# Designing an antibody against an XRE family transcriptional regulator

The site on this XRE family transcriptional regulator from Pseudomonadota poses a mixed chemical problem. Its helices expose nonpolar side chains among arginines and glutamates, while glycines leave stretches of backbone open. A binder has to cover the greasy patches without burying charged or polar groups that have no partner.

The target sequence is: MGTRIRDKHKEWIKKPAYRQAYEALAPEFEIASAVIEARMRAGLSQAALARKIGTKQPAIARIEGGKLPSTATLQRIAKATGSKLRIRLEAAEAER

The starting binder, an antibody Fv, is: VH: QVQLVQSGAEVKKPGASVKVSCKASGYSFTFYLINWVRQAPGQGLEWIGVIYQLFGLTWLDQKFKDRVTITVDKSTSTAYMELSSLRSEDTAVYYCARGNIFAAYMAYWGQGTLVTVSS VL: EIVLTQSPATLSLSPGERATLSCRASESLYDKYRNYLNWFQQKPGQPPKLLIHAAKILQSGVPSRFSGSGSGTDFTLTISSLEPEDFAVYFCQQQYEVPLTFGGGTKVEIK

Folding the sequences together gives this model.
Amino acid sequence: MGTRIRDKHKEWIKKPAYRQAYEALAPEFEIASAVIEARMRAGLSQAALARKIGTKQPAIARIEGGKLPSTATLQRIAKATGSKLRIRLEAAEAER
Amino acid sequence: QVQLVQSGAEVKKPGASVKVSCKASGYSFTFYLINWVRQAPGQGLEWIGVIYQLFGLTWLDQKFKDRVTITVDKSTSTAYMELSSLRSEDTAVYYCARGNIFAAYMAYWGQGTLVTVSS
Amino acid sequence: EIVLTQSPATLSLSPGERATLSCRASESLYDKYRNYLNWFQQKPGQPPKLLIHAAKILQSGVPSRFSGSGSGTDFTLTISSLEPEDFAVYFCQQQYEVPLTFGGGTKVEIK
Repeated sequence: MGTRIRDKHKEWIKKPAYRQAYEALAPEFEIASAVIEARMRAGLSQAALARKIGTKQPAIARIEGGKLPSTATLQRIAKATGSKLRIRLEAAEAER
Repeated sequence: QVQLVQSGAEVKKPGASVKVSCKASGYSFTFYLINWVRQAPGQGLEWIGVIYQLFGLTWLDQKFKDRVTITVDKSTSTAYMELSSLRSEDTAVYYCARGNIFAAYMAYWGQGTLVTVSS
Repeated sequence: EIVLTQSPATLSLSPGERATLSCRASESLYDKYRNYLNWFQQKPGQPPKLLIHAAKILQSGVPSRFSGSGSGTDFTLTISSLEPEDFAVYFCQQQYEVPLTFGGGTKVEIK
């Protein structure tokens, strides 16, 4: 039976070392995933998205590879891809 | 710029093992996978498996599970694929290819490593 | 595992002609706005070159004469007007589930 890479993440998150590193990088994971999804949903190459927001393809590639962009850049990406940007800071547990 | 540079061609006897290297450069390893794909002479492409570079976590096609080991050396940014108990049908060009864990398409490929298995 | 069937096996055409290459998947590759189907070009002695991902998104640097279409199980690569450098083998590849699989290829050759 085949499985998707996304489902493998669910398996790997059960490993303590993977989970700890994932939690330390969660904003990077979520933003990279969201940017990739928005770009691909809009039918854009990295270069095409870069042109629409006034940058070069390597800048998009770095964001998709885990570099955190500014909120201004995220808003430009949202506009260029027909997406809506929503950000929340949720209450953490006592030890967070 | 992203580069994947593989080790040179190998000639092996049946029953031996081969270890092919793939040195990656020009990118951060945070969300990238290295895939291994082979192509026998005149044949199509066959996926072997993948390694998540940051964690060294692997996923193999079940047909290779007992013969293939995929590893990464983070200090040198080099991935390795070792295939044991070689048979003549393992003669192929072996490629490494980089994919992002979210997008998953293989946009960057190594040059290939010919492994010839002959008695 | 998902089987990809490409047709025709060989397509003999002249420069300037339109090429239409088919790929059929044994199960749907569609999920959440995305078809997990890619197209590659391969010339002798070279690694595969990614042309199209997500069925229809052209890779950066790929000429606009290449286009992809289809959804679910049936996909098409179209080359609107063949150039001399387009005579090569073309593979479809699914990224929907592991193990990743490739079609058998379509060789586009000069008539």

Residues are numbered sequentially along each chain, not by an antibody scheme. Every structure and binding outcome here is a computational prediction, not a measurement.

1. Relative to the starting design, light-chain I57V is predicted to make the interaction far weaker. The isoleucine, in CDR-L2, rests against target M40 and G43. Valine is just one carbon smaller, yet the variant cannot be placed reliably on the target. Lost reach may matter, though the contacts alone do not explain so large an effect. The starting design remains the current lead.

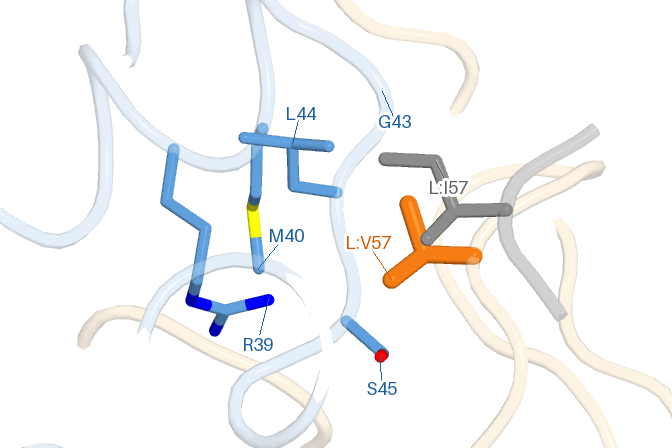
Light-chain I57V near target M40 and G43, with the old side chain in gray, the new one in orange and target residues in blue. The close-ups each come from a single predicted structure, whose polar contacts are dashed; the text counts only contacts that most of the models share.

2. Compared with the current lead, the binder carrying heavy-chain S28T and A104E plus light-chain R34F shows a gain in predicted affinity. Heavy-chain position 28 makes no lasting contact before or after. In CDR-H3, E104 replaces an unengaged alanine, touches target I5 and R6, and forms a salt bridge with R6 and a hydrogen bond to its backbone. In CDR-L1, F34 keeps the arginine's contact with target M40 and extends across E37 and R41. Target R6 also gains a backbone hydrogen bond from heavy-chain F102 and contact with light-chain Y36. Charge pairing and broader packing could both help, but neither is tested alone. All three substitutions are carried forward.

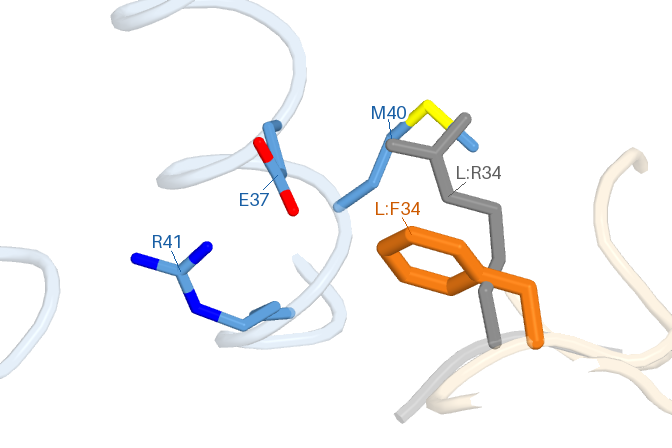
Light-chain R34F beside target E37, M40 and R41.

3. The heavy-chain I101L variant is computed to bind about as well as the current lead. In the lead, this CDR-H3 isoleucine lies against target W12, whereas leucine only grazes target I5, R6, W12 and F29. The exact branching here seems to matter little, and I101 stays.

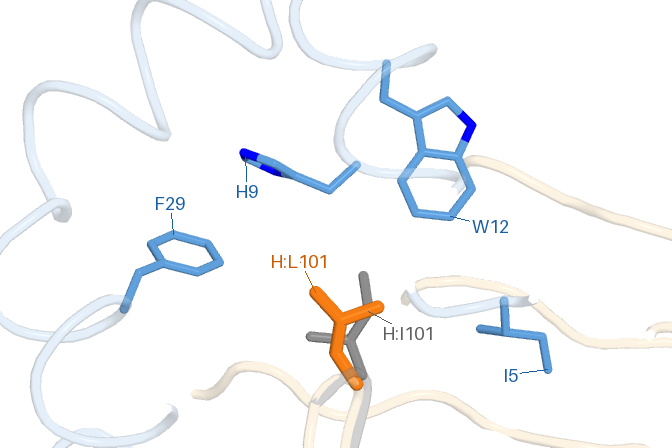
Heavy-chain I101L among target I5, H9, W12 and F29.

4. The variant combining heavy-chain Y52N and F55K with light-chain I57F is expected to bind far less tightly than the current lead. In CDR-H2, Y52 covers target W12 and Y18, and F55 covers Y18 and A21. Their polar replacements probably suit this patch poorly, while phenylalanine may crowd the spot by target M40 and G43. No dependable complex emerges to test either idea, and the set is dropped.

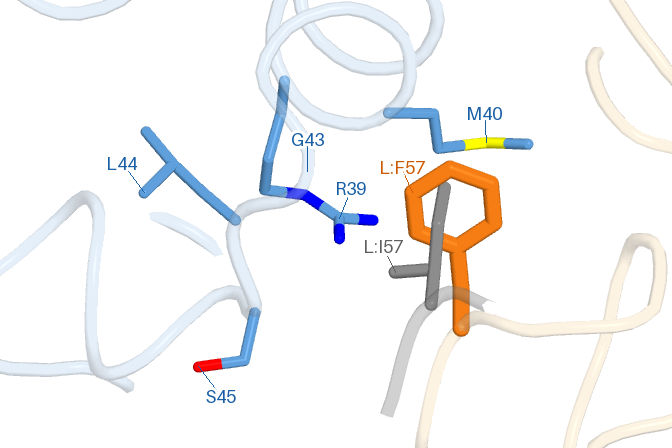
Light-chain I57F beside target R39, M40, G43, L44 and S45.

5. Introduced into the current lead, heavy-chain Y105Q with light-chain S60R and L100S produces a large loss in modelled binding. Beforehand, Y105 hydrogen-bonds to target R39, S60 hydrogen-bonds to the backbone of target Q46 and A47, and L100 touches target I5. The variant's position on the target is uncertain, and with separate patches altered together, no single substitution can be blamed. None is kept.

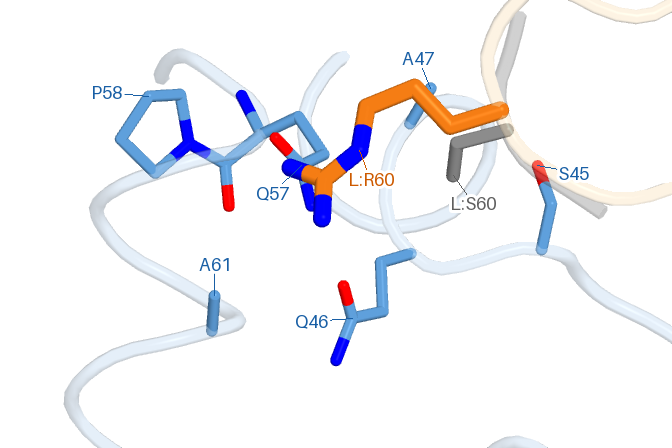
Light-chain S60R, laid onto the earlier design's pose, near target Q46, A47 and Q57.

6. Light-chain S60P gives a looser predicted complex than the current lead. Proline at this CDR-L2 position meets target A47 and Q57, but it has no hydroxyl to reproduce serine's bonds to the target backbone. Elsewhere, light-chain K32 gains a salt bridge with target E37, and heavy-chain N100 loses its bond to the backbone of target E64. The new contacts apparently do not repay the losses, so serine stays.

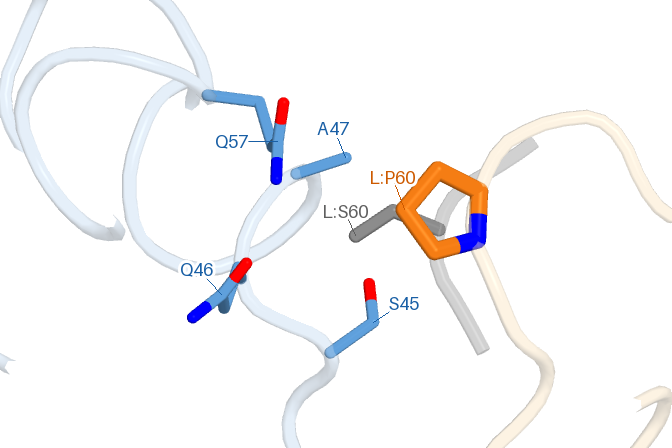
Light-chain S60P with target S45, Q46, A47 and Q57.

7. Relative to the current lead, heavy-chain F31D makes the computed interaction much weaker. The CDR-H1 phenylalanine sits against target F29 and G66, and with aspartate no convincing binding arrangement is found. A small charged group is costly to take out of water and is probably a poor partner for an aromatic ring. F31 is retained.

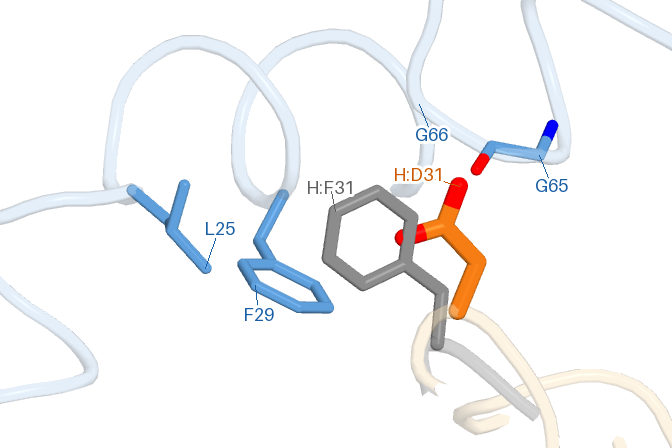
Heavy-chain F31D, laid onto the earlier design's pose, near target L25, F29, G65 and G66.

8. In comparison to the current lead, the binder carrying only light-chain S60R shows a loss of predicted affinity. Arginine lies against target Q57 and hydrogen-bonds to it, giving up serine's bonds to the Q46 and A47 backbone. Light-chain I57 gains contact with target S45, while light-chain D31 loses its packing against target R4. As with proline, reaching Q57 seems a poor trade for those backbone bonds. The lead is unchanged.

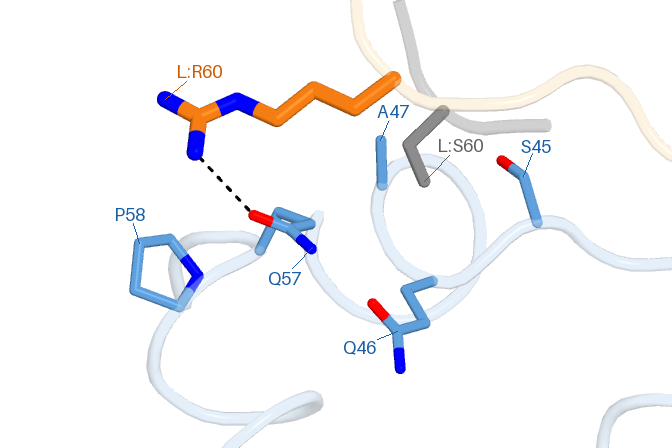
Light-chain S60R with target Q46, A47, Q57 and P58.

9. The variant with heavy-chain L57W, F102A and Y105S is predicted to bind far worse than the current lead. Tryptophan touches target W12 and Y18, as leucine does. F102, however, spans target F29, A32, S33 and I36, and alanine merely brushes S33. S105 loses the tyrosine's hydrogen bond to target R39. Other contacts rearrange, including a new bond from heavy-chain Y52 to target Y18. Stripping the CDR-H3 rings is a plausible cause, although neither change is isolated. The set is discarded.

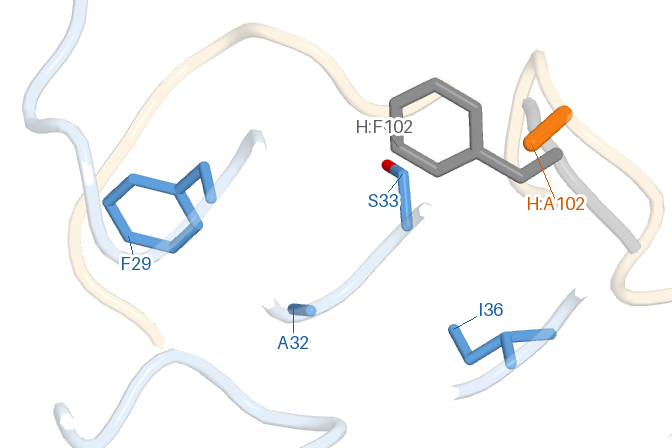
Heavy-chain F102A facing target F29, A32, S33 and I36.

10. Taken alone, heavy-chain F55L is expected to bind about as tightly as the current lead. Leucine meets target Y18 and A21 just as phenylalanine does, which suggests that nonpolar bulk is enough here without a ring. The lead keeps F55.

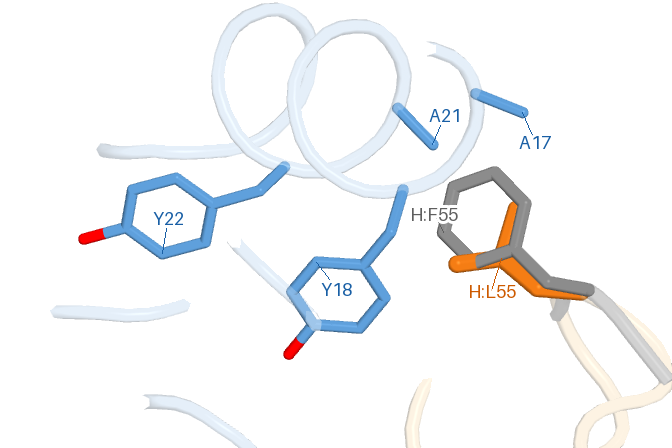
Heavy-chain F55L beside target A17, Y18, A21 and Y22.

11. Introduced into the current lead, heavy-chain E104W with light-chain I57W and L58T produces a steep drop in computed binding. The substitutions remove the acid paired with target R6, put a large ring where isoleucine meets target M40 and G43, and replace a leucine that only skims target S45. Lost charge and crowding are both possible causes, but the modelled complex is too uncertain to separate them. None carries forward.

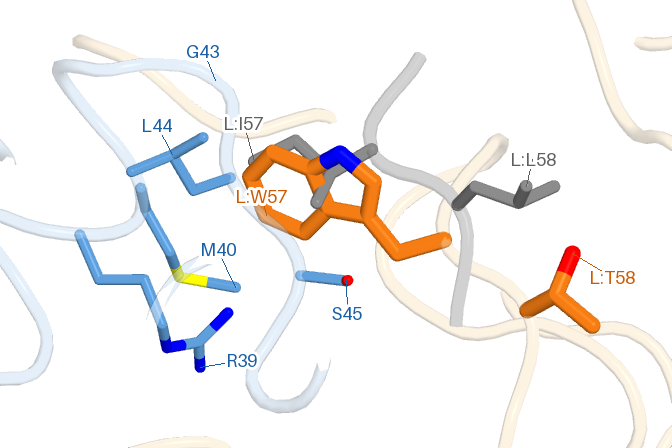
Light-chain I57W and L58T near target M40, G43 and S45.

12. Heavy-chain T30L gives a far tighter predicted complex than the current lead. The CDR-H1 threonine has no stable contact, whereas leucine reaches target L25, E28 and G66, and its backbone hydrogen-bonds to that of target G65. More packing appears between heavy-chain Y27, L33 and A103 and target R62, I5 and M40, respectively. Heavy-chain Y32 leaves target G65, and heavy-chain F102 and Y105 lose their bonds to target R6 and R39. The longer nonpolar side chain probably covers unused surface and resettles the interface. This variant becomes the current lead.

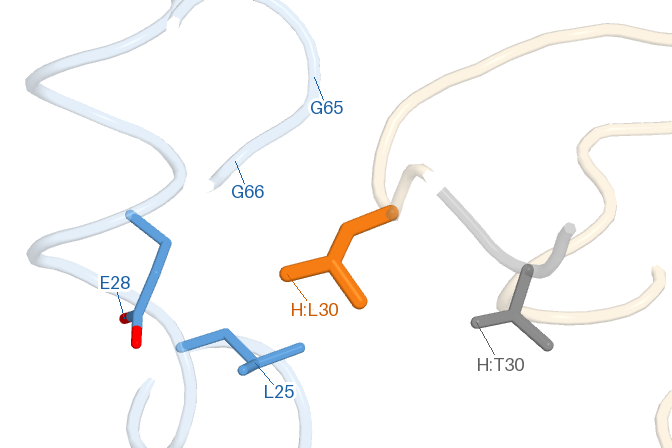
Heavy-chain T30L, with the old binder laid onto the new pose, near target L25, E28, G65 and G66.

13. Relative to the current lead, light-chain D31Y makes the modelled interaction neither stronger nor weaker. The CDR-L1 aspartate forms salt bridges with target R4 and R6 but sits near the like charge of target D7. Tyrosine lies against both arginines instead, so packing and relief from repulsion may offset the lost charge pairs. D31 stays.

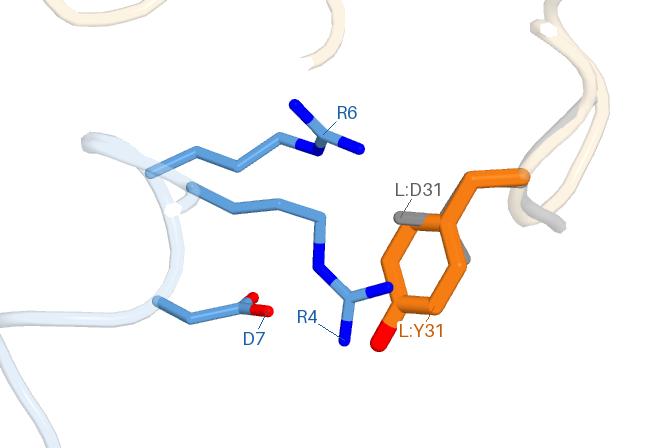
Light-chain D31Y with target R4, R6 and D7.

14. Compared with the current lead, the binder carrying light-chain Y36T shows lower predicted affinity. The CDR-L1 tyrosine leans on target R6, while threonine makes only glancing contact with target R4. Polar contacts form elsewhere, but heavy-chain E104 loses the salt bridge it makes with target R39 in this lead. Threonine seems too short to support R6, and Y36 is kept.

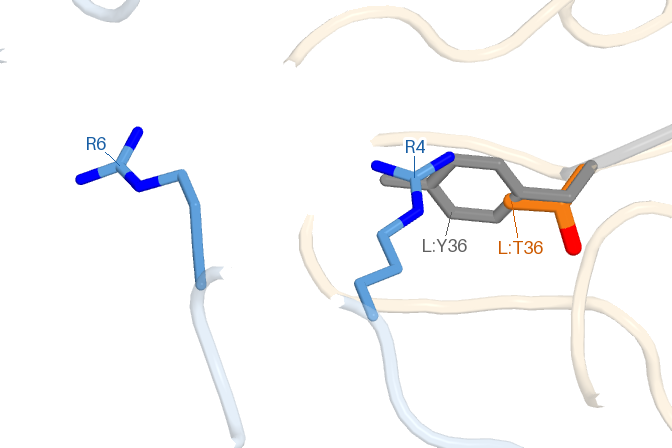
Light-chain Y36T beside target R4 and R6.

15. The light-chain Y96R variant is computed to bind worse than the current lead. The CDR-L3 tyrosine rests on target R4, hydrogen-bonds to it, and bonds through its backbone to target R6. Arginine touches target M1 instead, perhaps repelled by those positive neighbours. The salt bridge from heavy-chain E104 to target R39 is again lost, and Y96 stays.

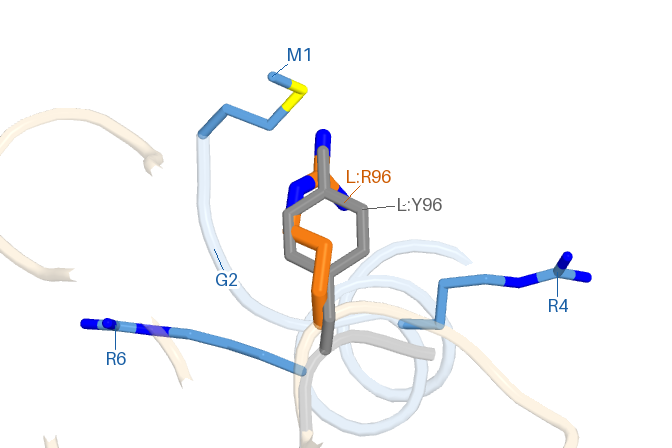
Light-chain Y96R near target M1, G2, R4 and R6.

The best design carries heavy-chain S28T, T30L and A104E with light-chain R34F. It is predicted to bind far better than the start, with a confidently modelled interface.

Its sequence is: VH: QVQLVQSGAEVKKPGASVKVSCKASGYTFLFYLINWVRQAPGQGLEWIGVIYQLFGLTWLDQKFKDRVTITVDKSTSTAYMELSSLRSEDTAVYYCARGNIFAEYMAYWGQGTLVTVSS VL: EIVLTQSPATLSLSPGERATLSCRASESLYDKYFNYLNWFQQKPGQPPKLLIHAAKILQSGVPSRFSGSGSGTDFTLTISSLEPEDFAVYFCQQQYEVPLTFGGGTKVEIK

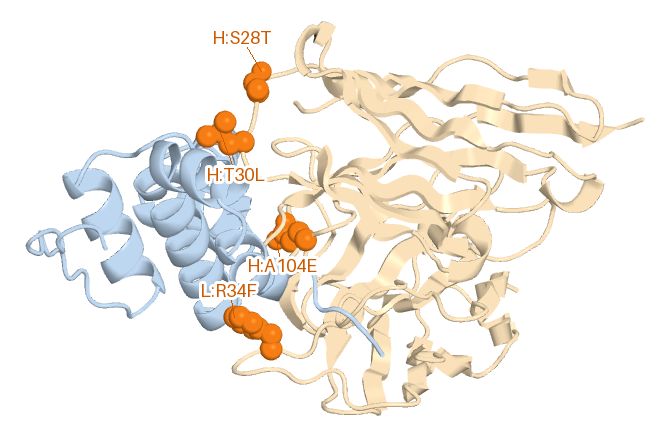
The whole final complex, with the target in pale blue, the binder in pale orange and side chains that differ from the start as orange spheres.

The predictions favor broad nonpolar coverage of this target's helices. Heavy-chain L30, F31 and F102 cover the surface around target L25, F29, I36 and G66. CDR-H2 covers target W12, Y18 and A21, with either leucine or phenylalanine serving at heavy-chain position 55. Light-chain F34 and I57 flank target M40.

At the polar parts of the site, they favor serine at light-chain position 60 for the exposed backbone, and tyrosines at light-chain positions 36 and 96 against target R6 and R4. An acid at heavy-chain position 104 finds an arginine partner, though its benefit, like that of light-chain F34, is seen only in combination. They argue against putting an acid at heavy-chain position 31, removing the CDR-H3 rings, placing arginine at light-chain position 60 or 96, or trimming light-chain I57 by even one carbon.